# Swapping residues in a minibinder against a bacterial peptidoglycan-binding protein

The target is a bacterial peptidoglycan-binding protein.

Target sequence: MMASDDNIAALQEALDICGYKPGKHDGVMGKRTRNAIRDFQKDAGVDVDGDVGPQTRGALAQRLSEVAVRAQHLAGFFQGGGQSVEDEL

Starting binder sequence: ESALMLMLRIMRIAARWLKEAKLEERPTYIKAFKEVIDSMVKYASPKKKKAMKKLQTKINKVLAKIGKTENAKDYIKELESLLDELEKVIKQ

The two are predicted to dock like this:
């Protein structure tokens, strides 16, 4: 008994946001998803086992936060350096 | 706008993971969540900033309860509802 399908779909979406290629966000732990997990684990410096344990989830949550901060910086940068949606920022 | 919607997606993912997180795992997700909402409020336009700060305050209170309560399902549903309200403010 697991609520894992929804959590796996969220994991797949998170990996996609971070620039890895997990395949469809279908809640199925397939080969593409495991490969994306391993690729993330290598970059994050955690154990490369293709499994999503607390260390991997924690590292991924931190990486998502960093992506959010980078998106924030790009929005502010456009205000100073480009011809884009800069009026409010 | 696209940056704010991406941040919202990230918060919704973190909320999903909170549903299955053990109590000891929750501080990491809560910290990431707070960092994202703080960044959102920083980028809010002057006319949206008051509404977003009000939601940030409610969100932080719910996150504190999620961090302390073993069965946090109701608080997580409240968090998801607050994210729905935040989406409406973003899209105004």
């Amino acid at each position: 008994m697991m609520a894992s399908d929804d959590n796996i779909a969220a994991l797949q979406e998170a990996l996609d946001i971070c620039g890895y290629k997990p395949g469809k966000h279908d809640g199925v732990m397939g080969k593409r998803t495991r490969n994306a997990i391993r690729d993330f684990q290598k970059d994050a410096g955690v154990d490369v086992d293709g499994d999503v344990g607390p260390q991997t989830r924690g590292a991924l949550a931190q990486r998502l936060s960093e992506v959010a901060v980078r998106a924030q910086h790009l929005a502010g940068f456009f205000q100073g350096g480009g011809q884009s949606v800069e009026d409010e920022l | 706008e696209s940056a704010l919607m991406l941040m919202l997606r990230i918060m919704r993912i973190a909320a999903r993971w909170l549903k299955e997180a053990k109590l000891e795992e929750r501080p990491t997700y809560i910290k990431a969540f707070k960092e994202v909402i703080d960044s959102m409020v920083k980028y809010a336009s002057p006319k949206k900033k008051k509404a977003m700060k009000k939601l940030q305050t409610k969100i932080n209170k719910v996150l504190a309860k999620i961090g302390k309560t073993e069965n946090a399902k109701d608080y997580i549903k409240e968090l998801e509802s607050l994210l729905d309200e935040l989406e409406k403010v973003i899209k105004q």

All structures and binding effects described here come from computation, not from experiment.

## Candidate 1

Ala32, in the binder's second helix, rests against the target's Ala61. What happens with tryptophan in place of Ala32?

Prediction: The swap is expected to reduce affinity. The binder cannot be placed reliably on the target, so the new contacts are unknown, but the large ring probably lacks room. The starting design remains the running best.

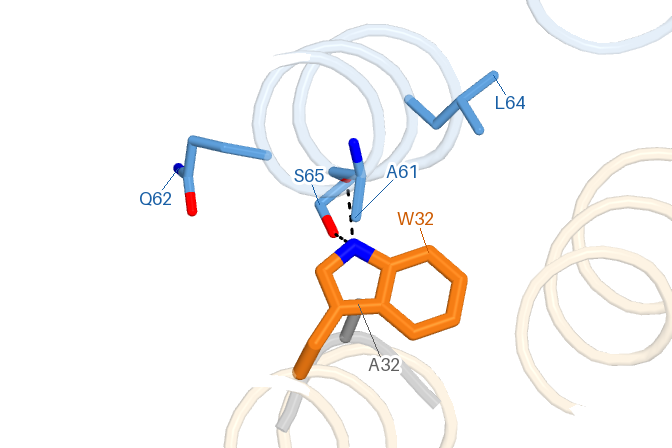
Tryptophan (orange) in place of the binder's Ala32 (gray), with target residues Ala61, Gln62, Leu64 and Ser65 (blue). The close-ups each come from a single predicted structure, whose polar contacts are dashed; the description keeps to bonds found in a majority of the models.

## Candidate 2

Leu6, in the binder's first helix, makes a hydrophobic contact with the target's Ile17. How does tyrosine in place of Leu6 fare?

Prediction: Predicted affinity decreases sharply, and leucine stays. No dependable model of the complex emerges. A longer, rigid side chain with a polar tip may be a poor match for Ile17.

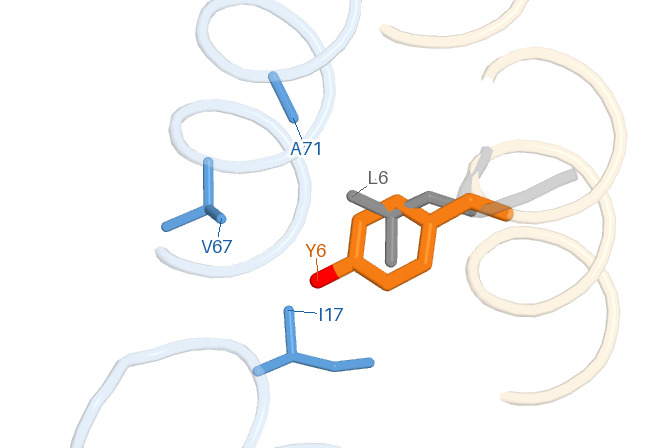
Tyrosine in place of the binder's Leu6, with target residues Ile17, Val67 and Ala71.

## Candidate 3

Arg16, in the binder's first helix, lies against the target's Asp6 and Ala10 and forms a salt bridge with the aspartate. What does glutamate in place of Arg16 do?

Prediction: The swap is predicted to be strongly beneficial, and this candidate becomes the running best. Glu16 touches the same residues, although it puts a negative charge near Asp6. Elsewhere in the binder, Ile13 gains contact with target Ala10, while Trp17 and Glu20 gain hydrogen bonds to the target backbone at Asn7 and Ser4, respectively. Binder Tyr29 loses its hydrogen bond to target Arg57. A closer fit of the first helix may outweigh the charge repulsion.

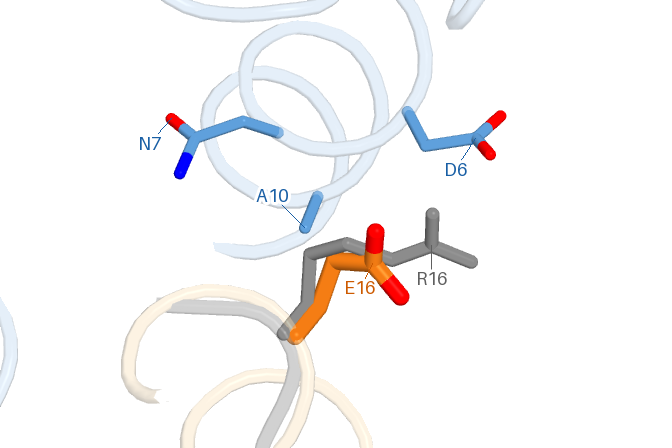
Glutamate in place of the binder's Arg16, with target residues Asp6, Asn7 and Ala10.

## Candidate 4

Ile10, in the binder's first helix, sits among the target's Ile17, Leu64 and Ala68. What is the effect of leucine in place of Ile10?

Prediction: This is predicted to impair binding severely, so isoleucine is kept. The modelled complex is too uncertain to read contacts from. Since the two residues are alike in size and hydrophobicity, the site probably depends on where the side chain branches.

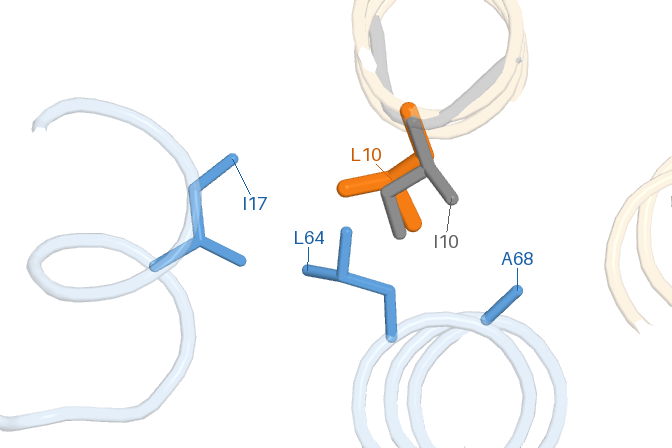
Leucine in place of the binder's Ile10, with target residues Ile17, Leu64 and Ala68.

## Candidate 5

Ser39, in the binder's second helix, only grazes the target's Val69 and Gln72. What follows from glutamate in place of Ser39?

Prediction: The swap is predicted to be neutral and is not carried forward. Glu39 meets both residues more fully, but binder Ile10 loses contact with target Ile17, as does binder Tyr43 with target His73. The gains and losses may cancel.

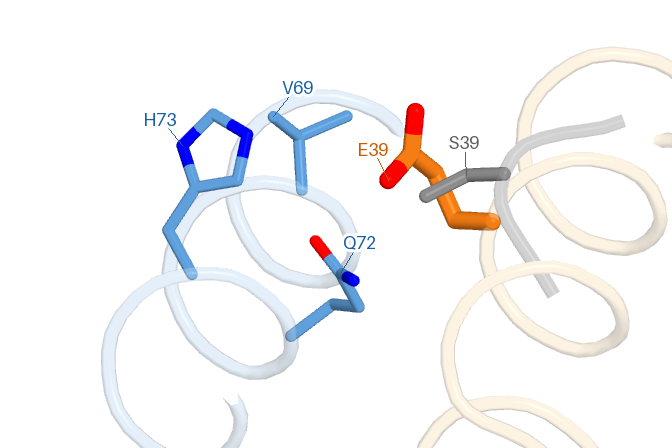
Glutamate in place of the binder's Ser39, with target residues Val69, Gln72 and His73.

## Candidate 6

Ala3, near the start of the binder's first helix, brushes the target's Ala71, Gln72 and Ala75. How does glycine in place of Ala3 compare?

Prediction: Predicted affinity is about the same, and the running best stands. Gly3 has no consistent contact with the target, and binder Tyr43 loses touch with target His73. The alanine methyl group apparently contributes little.

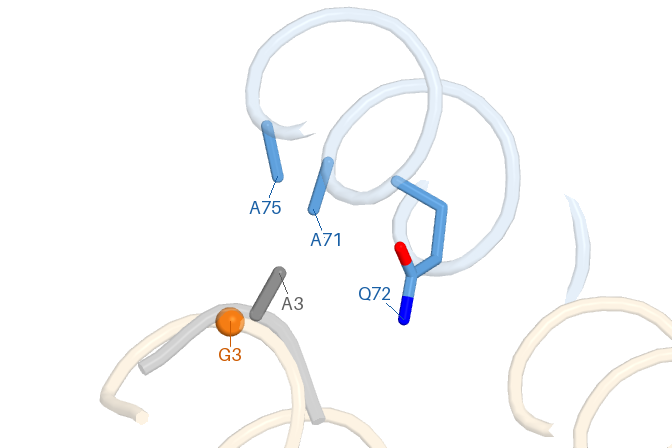
Glycine in place of the binder's Ala3, with target residues Ala71, Gln72 and Ala75.

## Candidate 7

The binder's Ala32 faces the target's Ala61 from the second helix. What happens with phenylalanine in place of Ala32?

Prediction: The swap is predicted to be deleterious and is dropped. Phe32 still touches Ala61, and binder Ala3 gains contact with target Gln72. However, binder Ile10 loses the target's Ile17 and Ala68, and binder Glu16 loses target Asp6. Together with the tryptophan result, this suggests that bulk here disturbs the fit of the neighbouring helix.

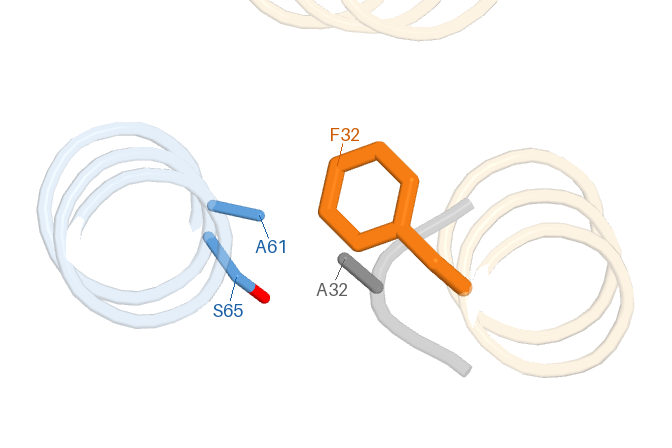
Phenylalanine in place of the binder's Ala32, with target residues Ala61 and Ser65.

## Candidate 8

Arg9, in the binder's first helix, forms a salt bridge with the target's Glu13 and leans on its Ile17. What does histidine in place of Arg9 do?

Prediction: It is expected to reduce affinity greatly, so arginine stays. His9 touches Glu13 and hydrogen bonds to it, but the salt bridge and the Ile17 contact are gone. Shorter and mostly uncharged, histidine probably cannot fill either role.

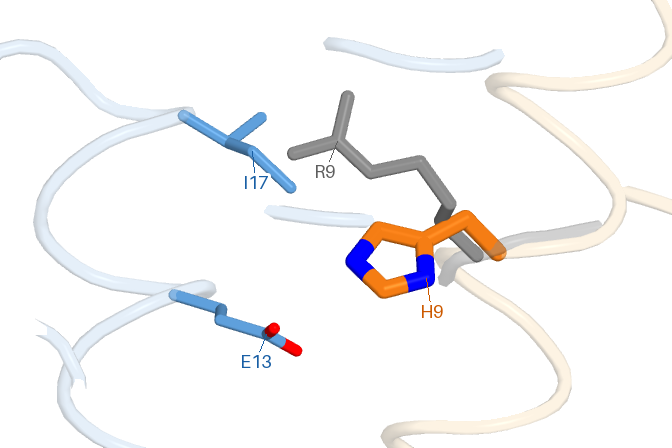
Histidine in place of the binder's Arg9, with target residues Glu13 and Ile17.

## Candidate 9

In the running best, Ala3 still makes only glancing contact with the target's Ala71, Gln72 and Ala75. What is the effect of proline in place of Ala3?

Prediction: Predicted affinity increases, making this the new running best. Pro3 settles against Ala75. Its ring probably supplies more nonpolar surface, and although proline disrupts the middle of a helix, it is often well tolerated in the first turn.

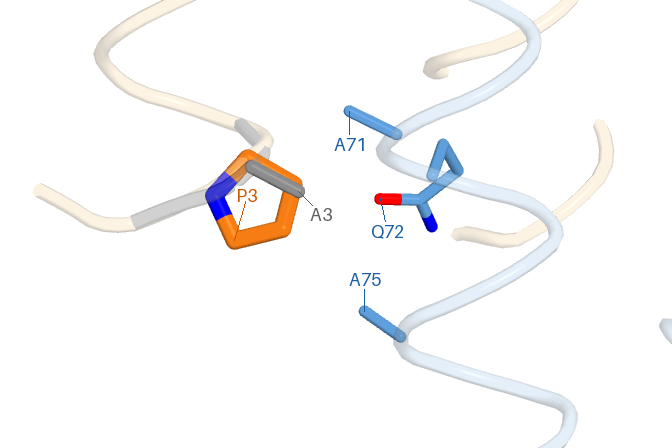
Proline in place of the binder's Ala3, with target residues Ala71, Gln72 and Ala75.

## Candidate 10

Glu20, in the binder's first helix, lies against the target's Asn7 and hydrogen bonds to both Asn7 and Ser4, including the Ser4 backbone. How does arginine in place of Glu20 fare?

Prediction: The swap is predicted to impair binding and is set aside. Arg20 still touches Asn7 and forms a salt bridge with target Asp5, but the hydrogen bonds disappear. The new charge pair seems to be worth less than the network it replaces.

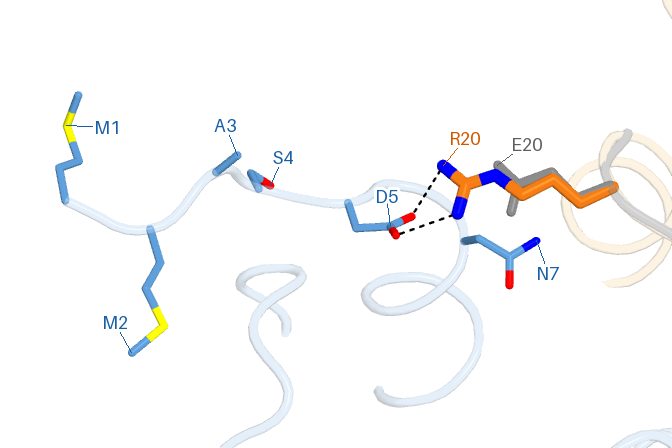
Arginine in place of the binder's Glu20, with target residues including Ser4, Asp5 and Asn7.

## Candidate 11

Met7, in the binder's first helix, contacts the target's Ala68 and Gln72. What follows from serine in place of Met7?

Prediction: This is expected to enhance affinity, and Ser7 joins Pro3 and Glu16 in the running best. The serine hydrogen bonds to Gln72. Binder Pro3 also gains contact with target Ala71 and a hydrogen bond from its own backbone to Gln72. The smaller side chain may let this end of the helix approach more closely.

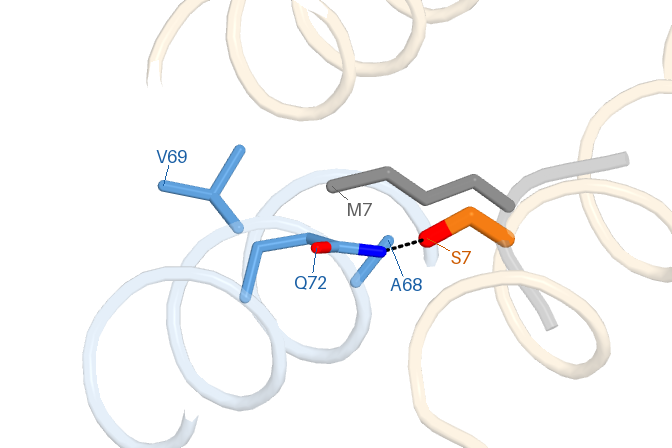
Serine in place of the binder's Met7, with target residues Ala68, Val69 and Gln72.

## Candidate 12

With Pro3 and Ser7 in the binder, Arg9 still pairs with the target's Glu13 and touches its Ile17. What does histidine in place of Arg9 do in this setting?

Prediction: Once again, predicted affinity decreases steeply, and arginine is retained. His9 touches and hydrogen bonds to Glu13, without the salt bridge or the Ile17 contact. Charge and reach appear to matter in both settings.

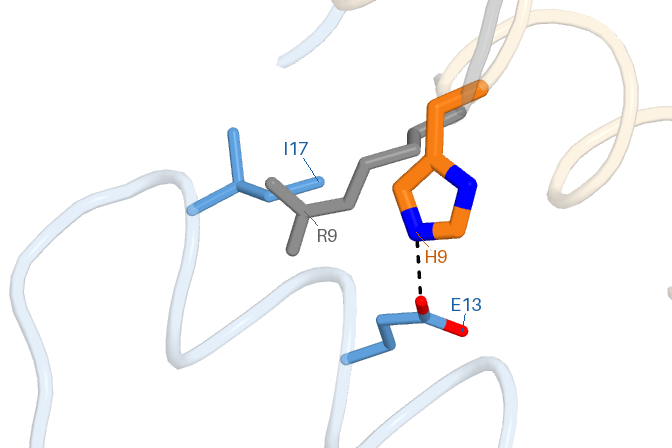
Histidine in place of the binder's Arg9, shown with the target's Glu13 and Ile17.

## Candidate 13

Glu35, in the binder's second helix, hydrogen bonds to the target's Ser65. What happens with asparagine in place of Glu35?

Prediction: Affinity is expected to change little, and the running best keeps glutamate. Asn35 loses the hydrogen bond and only skims the target's Ser65 and Val69. That bond may add little because water can satisfy the same groups.

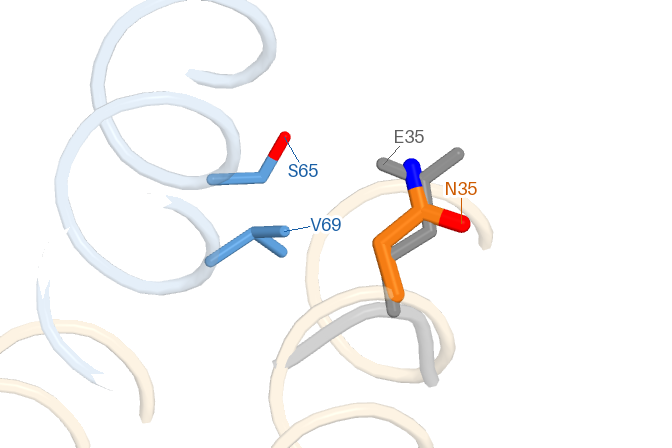
Asparagine in place of the binder's Glu35, with target residues Ser65 and Val69.

## Candidate 14

Pro46, in the binder's third helix, has no regular partner on the target. How does asparagine in place of Pro46 compare?

Prediction: The swap is predicted to be neutral and is not adopted. Asn46 also makes no lasting contact, so the position probably lies outside the working interface.

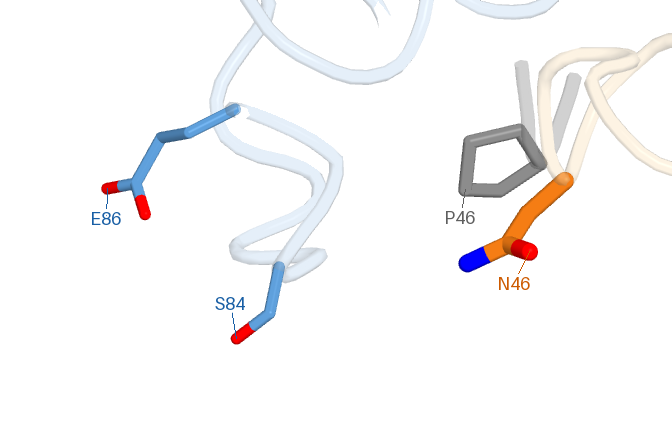
Asparagine in place of the binder's Pro46, with target residues Ser84 and Glu86.

## Candidate 15

In the running best, the second helix's Ser39 now rests against the target's Val69. What is the effect of alanine in place of Ser39?

Prediction: Predicted affinity holds roughly steady, and serine stays. Ala39 touches both Val69 and Gln72 on the target. As with glutamate, the added contact brings no clear gain, which suggests a tolerant position.

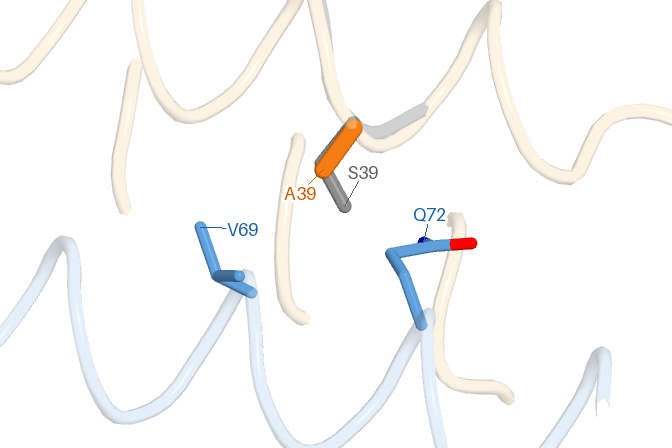
Alanine in place of the binder's Ser39, with target residues Val69 and Gln72.

## Candidate 16

Trp17, in the binder's first helix, lies among the target's Ala10, Leu11, Ala14, Leu60, Ala61 and Leu64, and hydrogen bonds to the target backbone at Asn7. What does asparagine in place of Trp17 do?

Prediction: The swap is predicted to be highly deleterious, so tryptophan remains. Asn17 merely grazes Asn7. Binder Ile13 gains contact with target Leu64, and binder Glu16 gains a backbone hydrogen bond to Asn7. However, Glu16 loses target Asp6, binder Glu20 loses its hydrogen bond to Asn7, and binder Ala32 loses target Ala61. The main cost is probably the vacated hydrophobic pocket, which a small polar residue cannot fill.

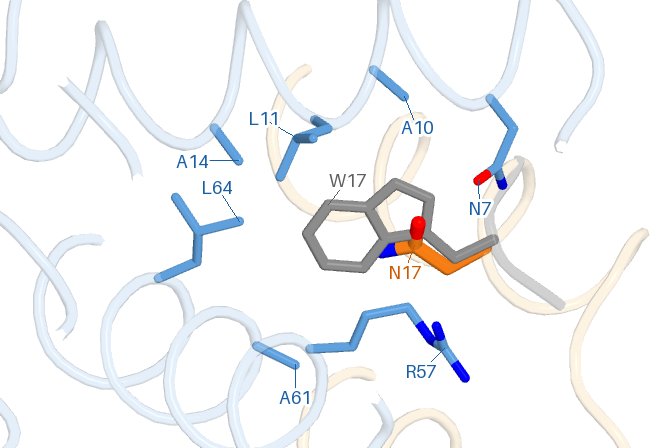
Asparagine in place of the binder's Trp17, with target residues Asn7, Ala10, Leu11, Ala14, Arg57, Ala61 and Leu64.

## The final design

The best design overall is candidate 11, with proline in place of Ala3, serine in place of Met7 and glutamate in place of Arg16. Together these swaps are predicted to improve binding greatly over the start, and the interface is modelled with confidence.

Final binder sequence: ESPLMLSLRIMRIAAEWLKEAKLEERPTYIKAFKEVIDSMVKYASPKKKKAMKKLQTKINKVLAKIGKTENAKDYIKELESLLDELEKVIKQ

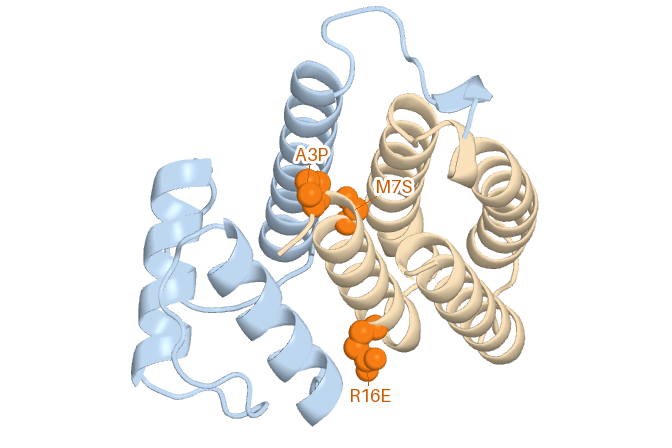
The final complex, with the target in pale blue, the binder in pale orange and the side chains that differ from the start as orange spheres.

## What this target wants from a binder

The predictions favor a first helix with closely fitted hydrophobic side chains: Trp17 in the pocket lined by the target's Leu11, Leu60 and Leu64, and Leu6 and Ile10 against the target's Ile17. Around this core, they favor a long, positive Arg9 paired with target Glu13, and Glu20 accepting hydrogen bonds from the target's Ser4 and Asn7. At binder position 16 they prefer glutamate to arginine, despite the target's nearby Asp6. At the start of the helix, the compact Pro3 and Ser7 suit the surface around target Gln72.

On the binder's second helix, the predictions favor a small residue at position 32, opposite target Ala61. Binder positions 35, 39 and 46 tolerate the swaps tried. The changes to avoid, on these predictions, are large aromatic rings at 32, tyrosine at 6, leucine at 10, histidine at 9, asparagine at 17 and arginine at 20.